A minibinder for phosphoribosylglycinamide formyltransferase

The binder covers a surface of phosphoribosylglycinamide formyltransferase made of several loops and neighbouring helices, where charged side chains lie among glycines and nonpolar patches.

Target sequence: MKKIRLAIFASGTGSNALNIIQYFKTSDVVEIGFVLSNKQDAKIVNAAREQGVEVVVVSNQEVEAAGKLVDLCRENAIDYIILAGFLRKIPEQLIGLYPDRIINIHPSLLPKYGGKGMYGANVHKAVLENKEKVSGITIHFVNTEFDKGEIIAQFQCVVDEGETLESLQHKIHLLEHANFPNVIKNTIVS

Starting binder, 88 residues: MSETRKWYIERILGYSDDAVEKLIKYFPEEKEVLEEFLDILAYLREYGDEDVSDEEMEKWIEIWERVSELWEEYPENYEKKLLEEENQ

Backbone model:
């Protein structure tokens, strides 16, 4: 009877967040409690509301301080937190209350291309410069070491001869959309 | 230096000048914030963050957030521009 309740944290356009909202829209077992954004003018704010999802906007100071995030998650009976393009560091207080309950996605096949300097555009640039034959995504739990949390799933794509930064980033985006919602479902319902 | 500040600096430095210059090309209306970001990258590479106040660092993180949003949108705009060129 009680559905598993998700909070989705997003800072910008939130294409993964929208994809997750759509995936679970008719679910009998999972529901979206709210979308949280740290930016009032983020495109996800209006887009999620248009899908009938409650949106909460918080300041960057409120994210860092943690208390409001904790209260929101408790008041809304949140079972899992999904990071879908959320750009602010998750406070350790929230991680401590949600052990193995915060899920993130990284645009590489961790542990490859993780660690210092391997964020943003540098990930794909390094893949191309090292002439890798495959790249991909990693979906993982978040702990205090962030990208070193337990791996849930990985998905690969081919890096073609002549692959560009643009075409690789597009392939990674397609992998995220195709796989992130289903991995979330299989993780939280299993 | 706090672990929080270190976390953001590592992510700010996740952009190359070349990546930011691509963003300027495809989002010319965002040129001012993107050029400011290039200055932030150059500063951090040369001088680190020791003399950067917490207030200034927060402004830099907010600029980085904007750049990261543009980077997420970049593949979609690139595809649109290609289609427009092919249909003309």
């Amino acid at each position: 009877m009680k559905k598993i309740r998700l909070a989705i944290f997003a800072s910008g356009t939130g294409s993964n967040a929208l994809n997750i909202i759509q995936y679970f829209k008719t679910s009998d077992v999972v529901e979206i409690g709210f979308v949280l954004s740290n930016k009032q003018d983020a495109k996800i704010v209006n887009a999620a509301r248009e899908q009938g999802v409650e949106v909460v906007v918080v300041s960057n100071q409120e994210v860092e301080a943690a208390g409001k995030l904790v209260d929101l998650c408790r008041e809304n009976a949140i079972d899992y937190i999904i990071l879908a393009g959320f750009l602010r560091k998750i406070p350790e207080q929230l991680i401590g209350l949600y052990p193995d309950r915060i899920i993130n996605i990284h645009p590489s096949l961790l542990p490859k291309y993780g660690g210092k300097g391997m964020y943003g555009a540098n990930v794909h640039k390094a893949v191309l410069e090292n002439k890798e034959k495959v790249s991909g995504i990693t979906i993982h739990f978040v702990n205090t070491e962030f990208d070193k949390g337990e791996i849930i799933a990985q998905f690969q794509c081919v890096v073609d001869e002549g692959e560009t930064l643009e075409s690789l980033q597009h392939k990674i985006h397609l992998l995220e959309h195709a796989n992130f919602p289903n991995v979330i479902k299989n993780t939280i319902v299993s | 230096m706090s672990e929080t500040r270190k976390w953001y600096i590592e992510r700010i430095l996740g952009y190359s000048d070349d990546a930011v210059e691509k963003l300027i090309k495809y989002f010319p209306e965002e040129k001012e914030v993107l050029e400011e970001f290039l200055d932030i990258l150059a500063y951090l590479r040369e001088y680190g963050d020791e003399d950067v106040s917490d207030e200034e660092m927060e402004k830099w993180i907010e600029i980085w957030e904007r750049v990261s949003e543009l980077w997420e949108e970049y593949p979609e705009n690139y595809e649109k521009k290609l289609l427009e060129e092919e249909n003309q």

All structures and binding outcomes here are computed predictions, not laboratory measurements. Each design is made from, and compared with, the best so far, called the parent sequence. Changes are always in the binder.

1. Loop residue S16 only grazes the target's N122 and K125. Could S to F at position 16 cost the binder some grip? No, the predicted grip stays about as before, and the change is not kept. The ring rests against target A121, N122, K125 and L165, but binder T4 and W7 lose contact with target K89 and F146 respectively, which may offset the gain.

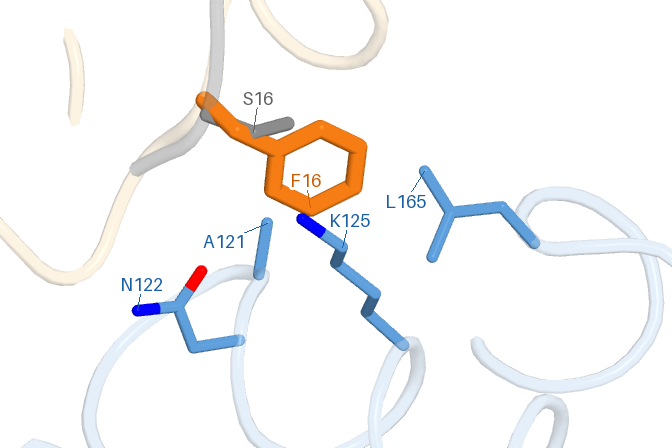
S to F at position 16, with the old side chain gray, the new one orange, and target A121, N122, K125 and L165 blue. Dashes in these pictures mark polar contacts in a single prediction; a bond that most other predictions lack is treated as absent in the text.

2. In helix 1, R11 lies against target Y119 and forms a salt bridge with D147; in helix 4, E58 hydrogen-bonds to target N60 and pairs with R88. Does R to Q at position 11, together with E to Q at position 58, leave binding better or worse? Far worse, by prediction. The binder has no reliable placement on the target. Losing the salt bridges is a plausible cause, though neither change is tested alone.

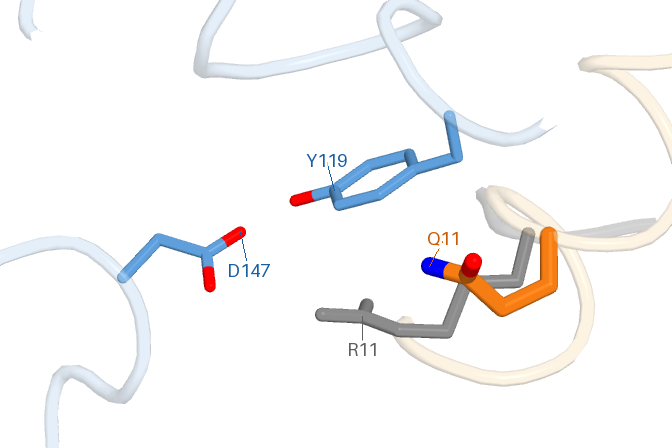
R to Q at position 11, laid onto the parent's pose, with target Y119 and D147.

3. Is it true that R to K at position 11, which keeps a positive charge beside target Y119 and D147, leaves binding unaffected? No, predicted binding drops sharply. Lysine still touches Y119, but the bridge to D147 is gone. Charge alone seems insufficient, probably because the pairing needs arginine's longer reach and broad hydrogen-bonding tip.

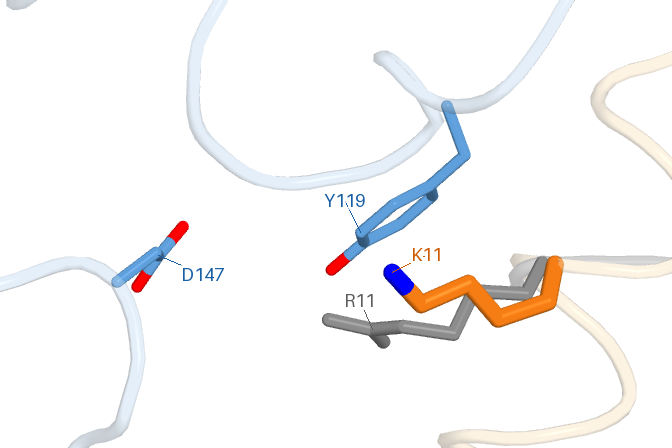
R to K at position 11, with target Y119 and D147.

4. W7, in helix 1, nestles against target R88, K89 and F146. Could W to Q at position 7 weaken the binder's hold? Yes, the modelled hold loosens greatly, and no dependable bound arrangement emerges. Tryptophan offers a wide, flat face to aromatic rings and the hydrocarbon stems of basic residues, which a smaller, polar glutamine probably cannot replace.

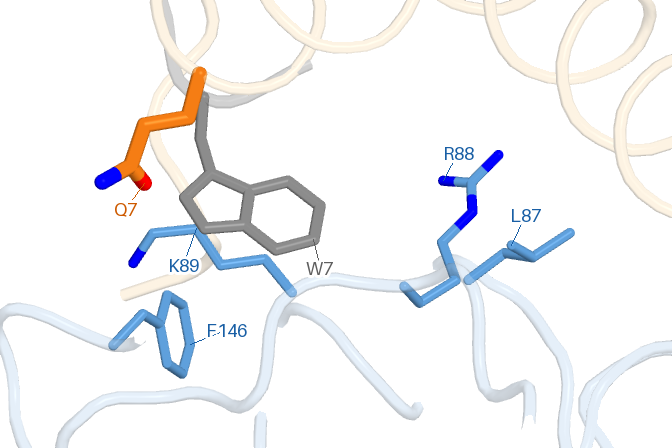
W to Q at position 7, laid onto the parent's pose, with target L87, R88, K89 and F146.

5. K22, in helix 2, touches target L165 and pairs with E166. E65, in helix 4, hydrogen-bonds to target N38, rests on L87 and forms a salt bridge with R88. Is binding better or worse with K to L at position 22 and E to K at position 65? It is predicted to be far worse, with the binder's placement uncertain. Putting a positive charge beside R88 is a likely cause, but this design cannot separate the changes.

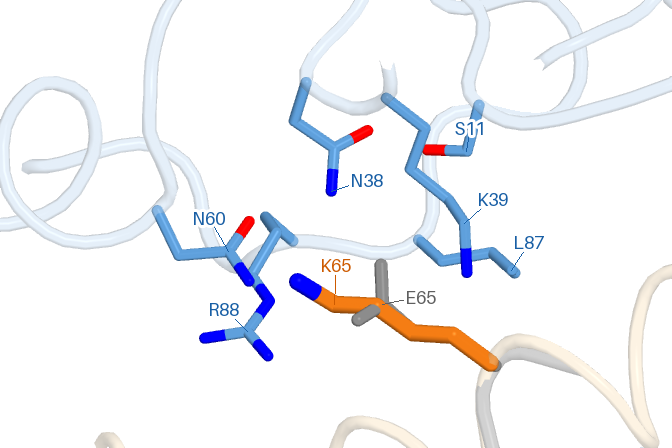
E to K at position 65, laid onto the parent's pose, with target residues including N38, L87 and R88.

6. Does E to Q at position 65, which removes the charge facing target R88 while preserving the shape, leave binding untouched? No, computed binding falls. Glutamine retains the hydrogen bond to target N38 and the contact with L87, but not the salt bridge, suggesting that the negative charge itself matters.

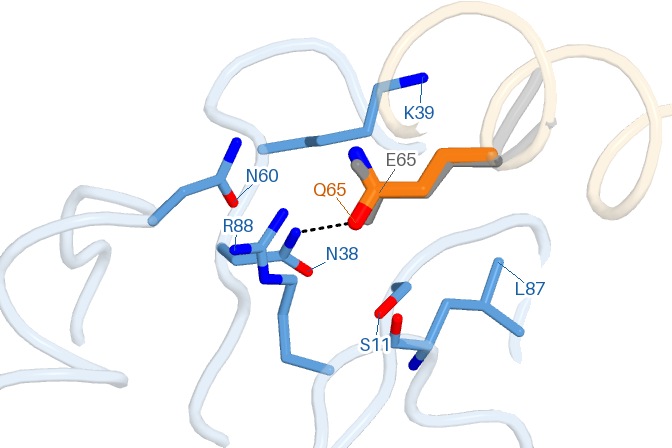
E to Q at position 65, with target residues including N38, L87 and R88.

7. E69, in helix 4, sits against target G12. Could E to S at position 69 cost some grip? No, the expected grip is much the same, and the parent sequence stands. Serine only brushes target S11, G12, T13 and L87, while binder E72 gains hydrogen bonds to the target backbone nearby. It may be that E69 contributes little, or that its neighbour compensates.

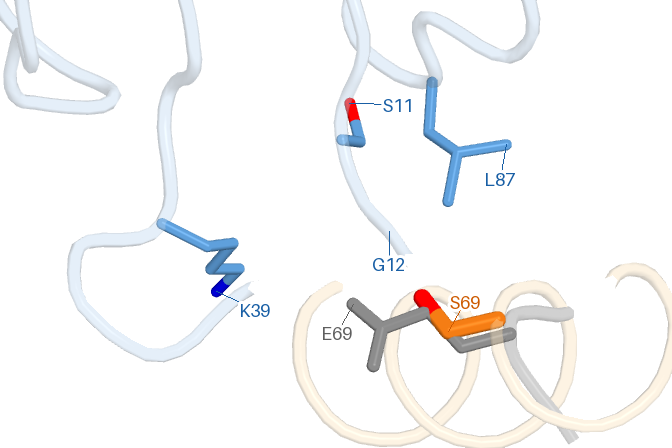
E to S at position 69, with target S11, G12, K39 and L87.

8. E to L at position 65 puts a nonpolar side chain where glutamate meets target N38, L87 and R88. Does this design bind the target better or worse than the parent sequence? Much worse, in the prediction, and the binder cannot be placed with confidence. Leucine might suit L87, but it can supply neither the hydrogen bond nor the salt bridge, which may be why it costs more than glutamine.

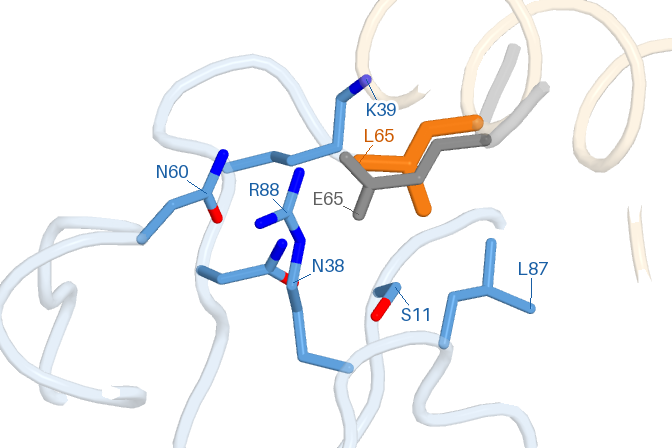
E to L at position 65, laid onto the parent's pose, with target residues including N38, L87 and R88.

9. E3, in helix 1, lies near the like-charged target E92, while R11 engages target Y119 and D147. Is binding unaffected by E to L at position 3 combined with R to K at position 11? No, predicted binding falls steeply, and the structure of the complex is uncertain. The lysine is already costly alone in design 3, and any relief of repulsion at position 3 apparently fails to make up for it.

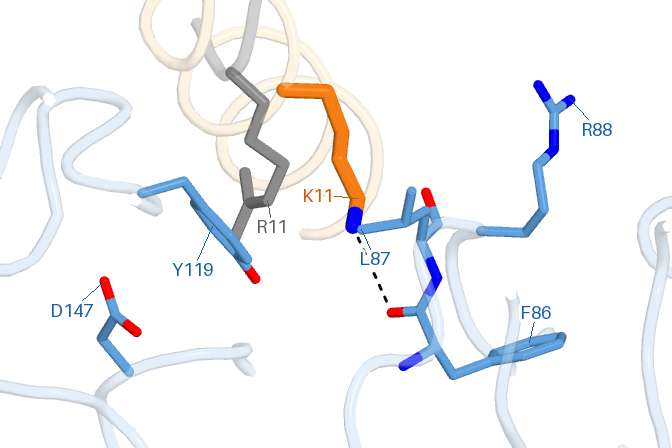
R to K at position 11, with target F86, L87, R88, Y119 and D147.

10. The backbone of binder G14, at the end of helix 1, hydrogen-bonds to the backbone of target A121 and N122. Could G to I at position 14 loosen the grip? Yes, the modelled grip is far weaker. Isoleucine touches target G117, M118, Y119 and N122 and keeps a backbone bond to N122, but the bond to A121 disappears, as does binder L13's bond to N122. The added bulk probably prevents the close approach that glycine allows.

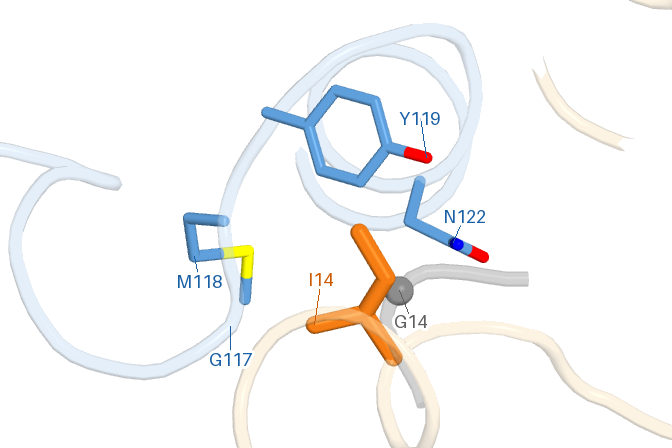
G to I at position 14, with target G117, M118, Y119 and N122.

11. K22 contacts target L165 and forms a salt bridge with E166. Does K to D at position 22 leave binding better or worse? Neither; predicted binding looks about equal, and the parent sequence keeps lysine. Aspartate hardly reaches L165, and binder Y74 loses its hydrogen bond to E166. A new salt bridge from binder D18 to target K125 may compensate, or the original bridge may matter little.

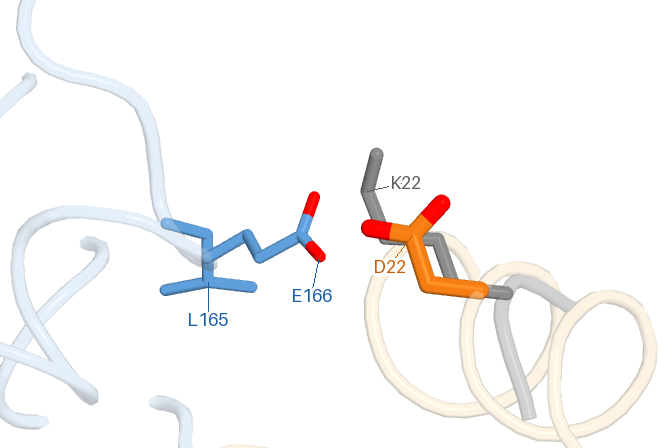
K to D at position 22, with target L165 and E166.

12. Is it true that E to K at position 65 alone, reversing the charge beside target N38, L87 and R88, makes no difference? No, computed binding drops a long way. The binder sits differently, and the lysine finds no consistent partner, plausibly because R88 repels it. This change could therefore account for design 5 by itself.

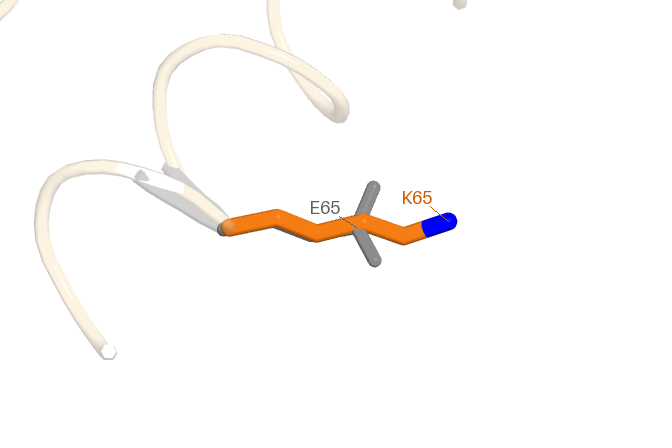
E to K at position 65, with the parent binder laid onto this design's pose and no target residue drawn.

13. Y8, in helix 1, leans on target R88 and K89 and hydrogen-bonds to the K89 backbone. Could Y to L at position 8 cost the binder some of its hold? Yes, the predicted hold weakens greatly, leaving no trustworthy placement. Leucine lacks both the ring and the hydroxyl, and either loss could be responsible.

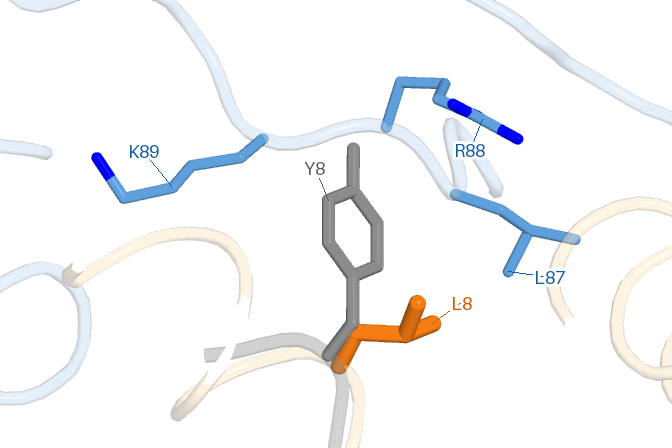
Y to L at position 8, laid onto the parent's pose, with target L87, R88 and K89.

14. E10, in helix 1, touches target Y119, and Y78, in helix 4, touches target E166. Is binding better or worse with E to D at position 10 and Y to W at position 78? Better, by prediction, and both changes enter the parent sequence. The shorter acid and the larger ring keep the same partners, so the contacts do not explain the gain, and neither change can be credited alone.

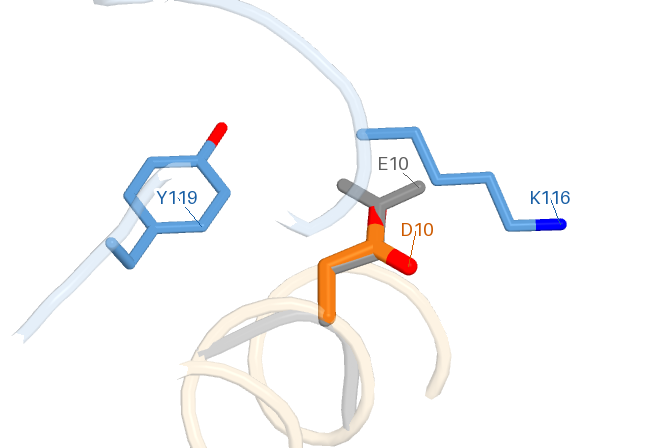
E to D at position 10, with target K116 and Y119.

15. P75, in helix 4, lies against target Q169, H170 and H173. Could P to M at position 75 cost the new parent sequence some grip? No, the predicted grip tightens, and the change is kept. Methionine meets target E166 and Q169. Farther away, binder W7 reaches target L87, and D10 gains contact with target K116 and a backbone hydrogen bond to G117, although the backbone bonds from binder L13 to target N122 and binder G14 to target A121 are lost. Proline disrupts helical hydrogen bonding, so replacing it may let the binder settle more comfortably.

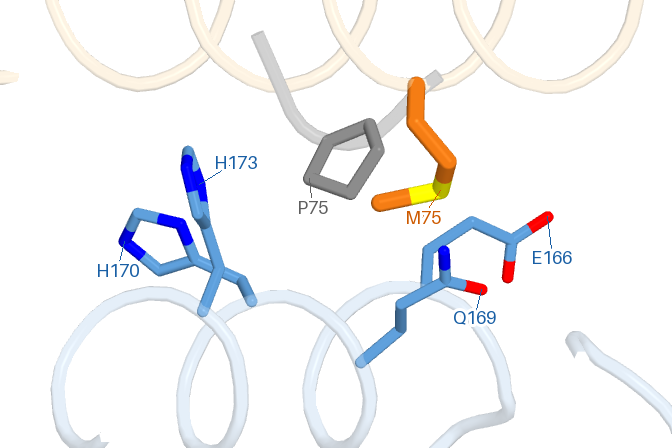
P to M at position 75, with target E166, Q169, H170 and H173.

The best design is number 15, which carries E to D at position 10, P to M at position 75 and Y to W at position 78. It is predicted to bind far better than the start, with a confidently modelled interface.

Final sequence: MSETRKWYIDRILGYSDDAVEKLIKYFPEEKEVLEEFLDILAYLREYGDEDVSDEEMEKWIEIWERVSELWEEYMENWEKKLLEEENQ

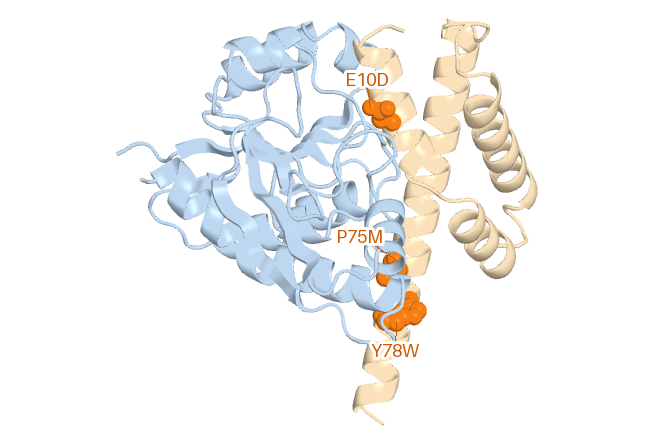
The final complex, with the target pale blue, the binder pale orange and the side chains that differ from the start as orange spheres.

Against this target, the predictions favor aromatic residues at binder positions 7 and 8, lying on target R88 and K89; arginine at 11, reaching target D147; glycine at 14, close to the backbone of target N122; and glutamate at 65, pairing with target R88. They also favor methionine over proline at 75, facing the target helix that bears E166 and Q169, and aspartate at 10 with tryptophan at 78, tested only as a pair. Positions 16, 22 and 69 each tolerate the one substitution tried there on its own.

The predictions argue against replacing the helix 1 aromatics at 7 and 8 with smaller side chains, treating lysine as a stand-in for arginine at 11, adding bulk at 14, and removing or reversing the charge at 65.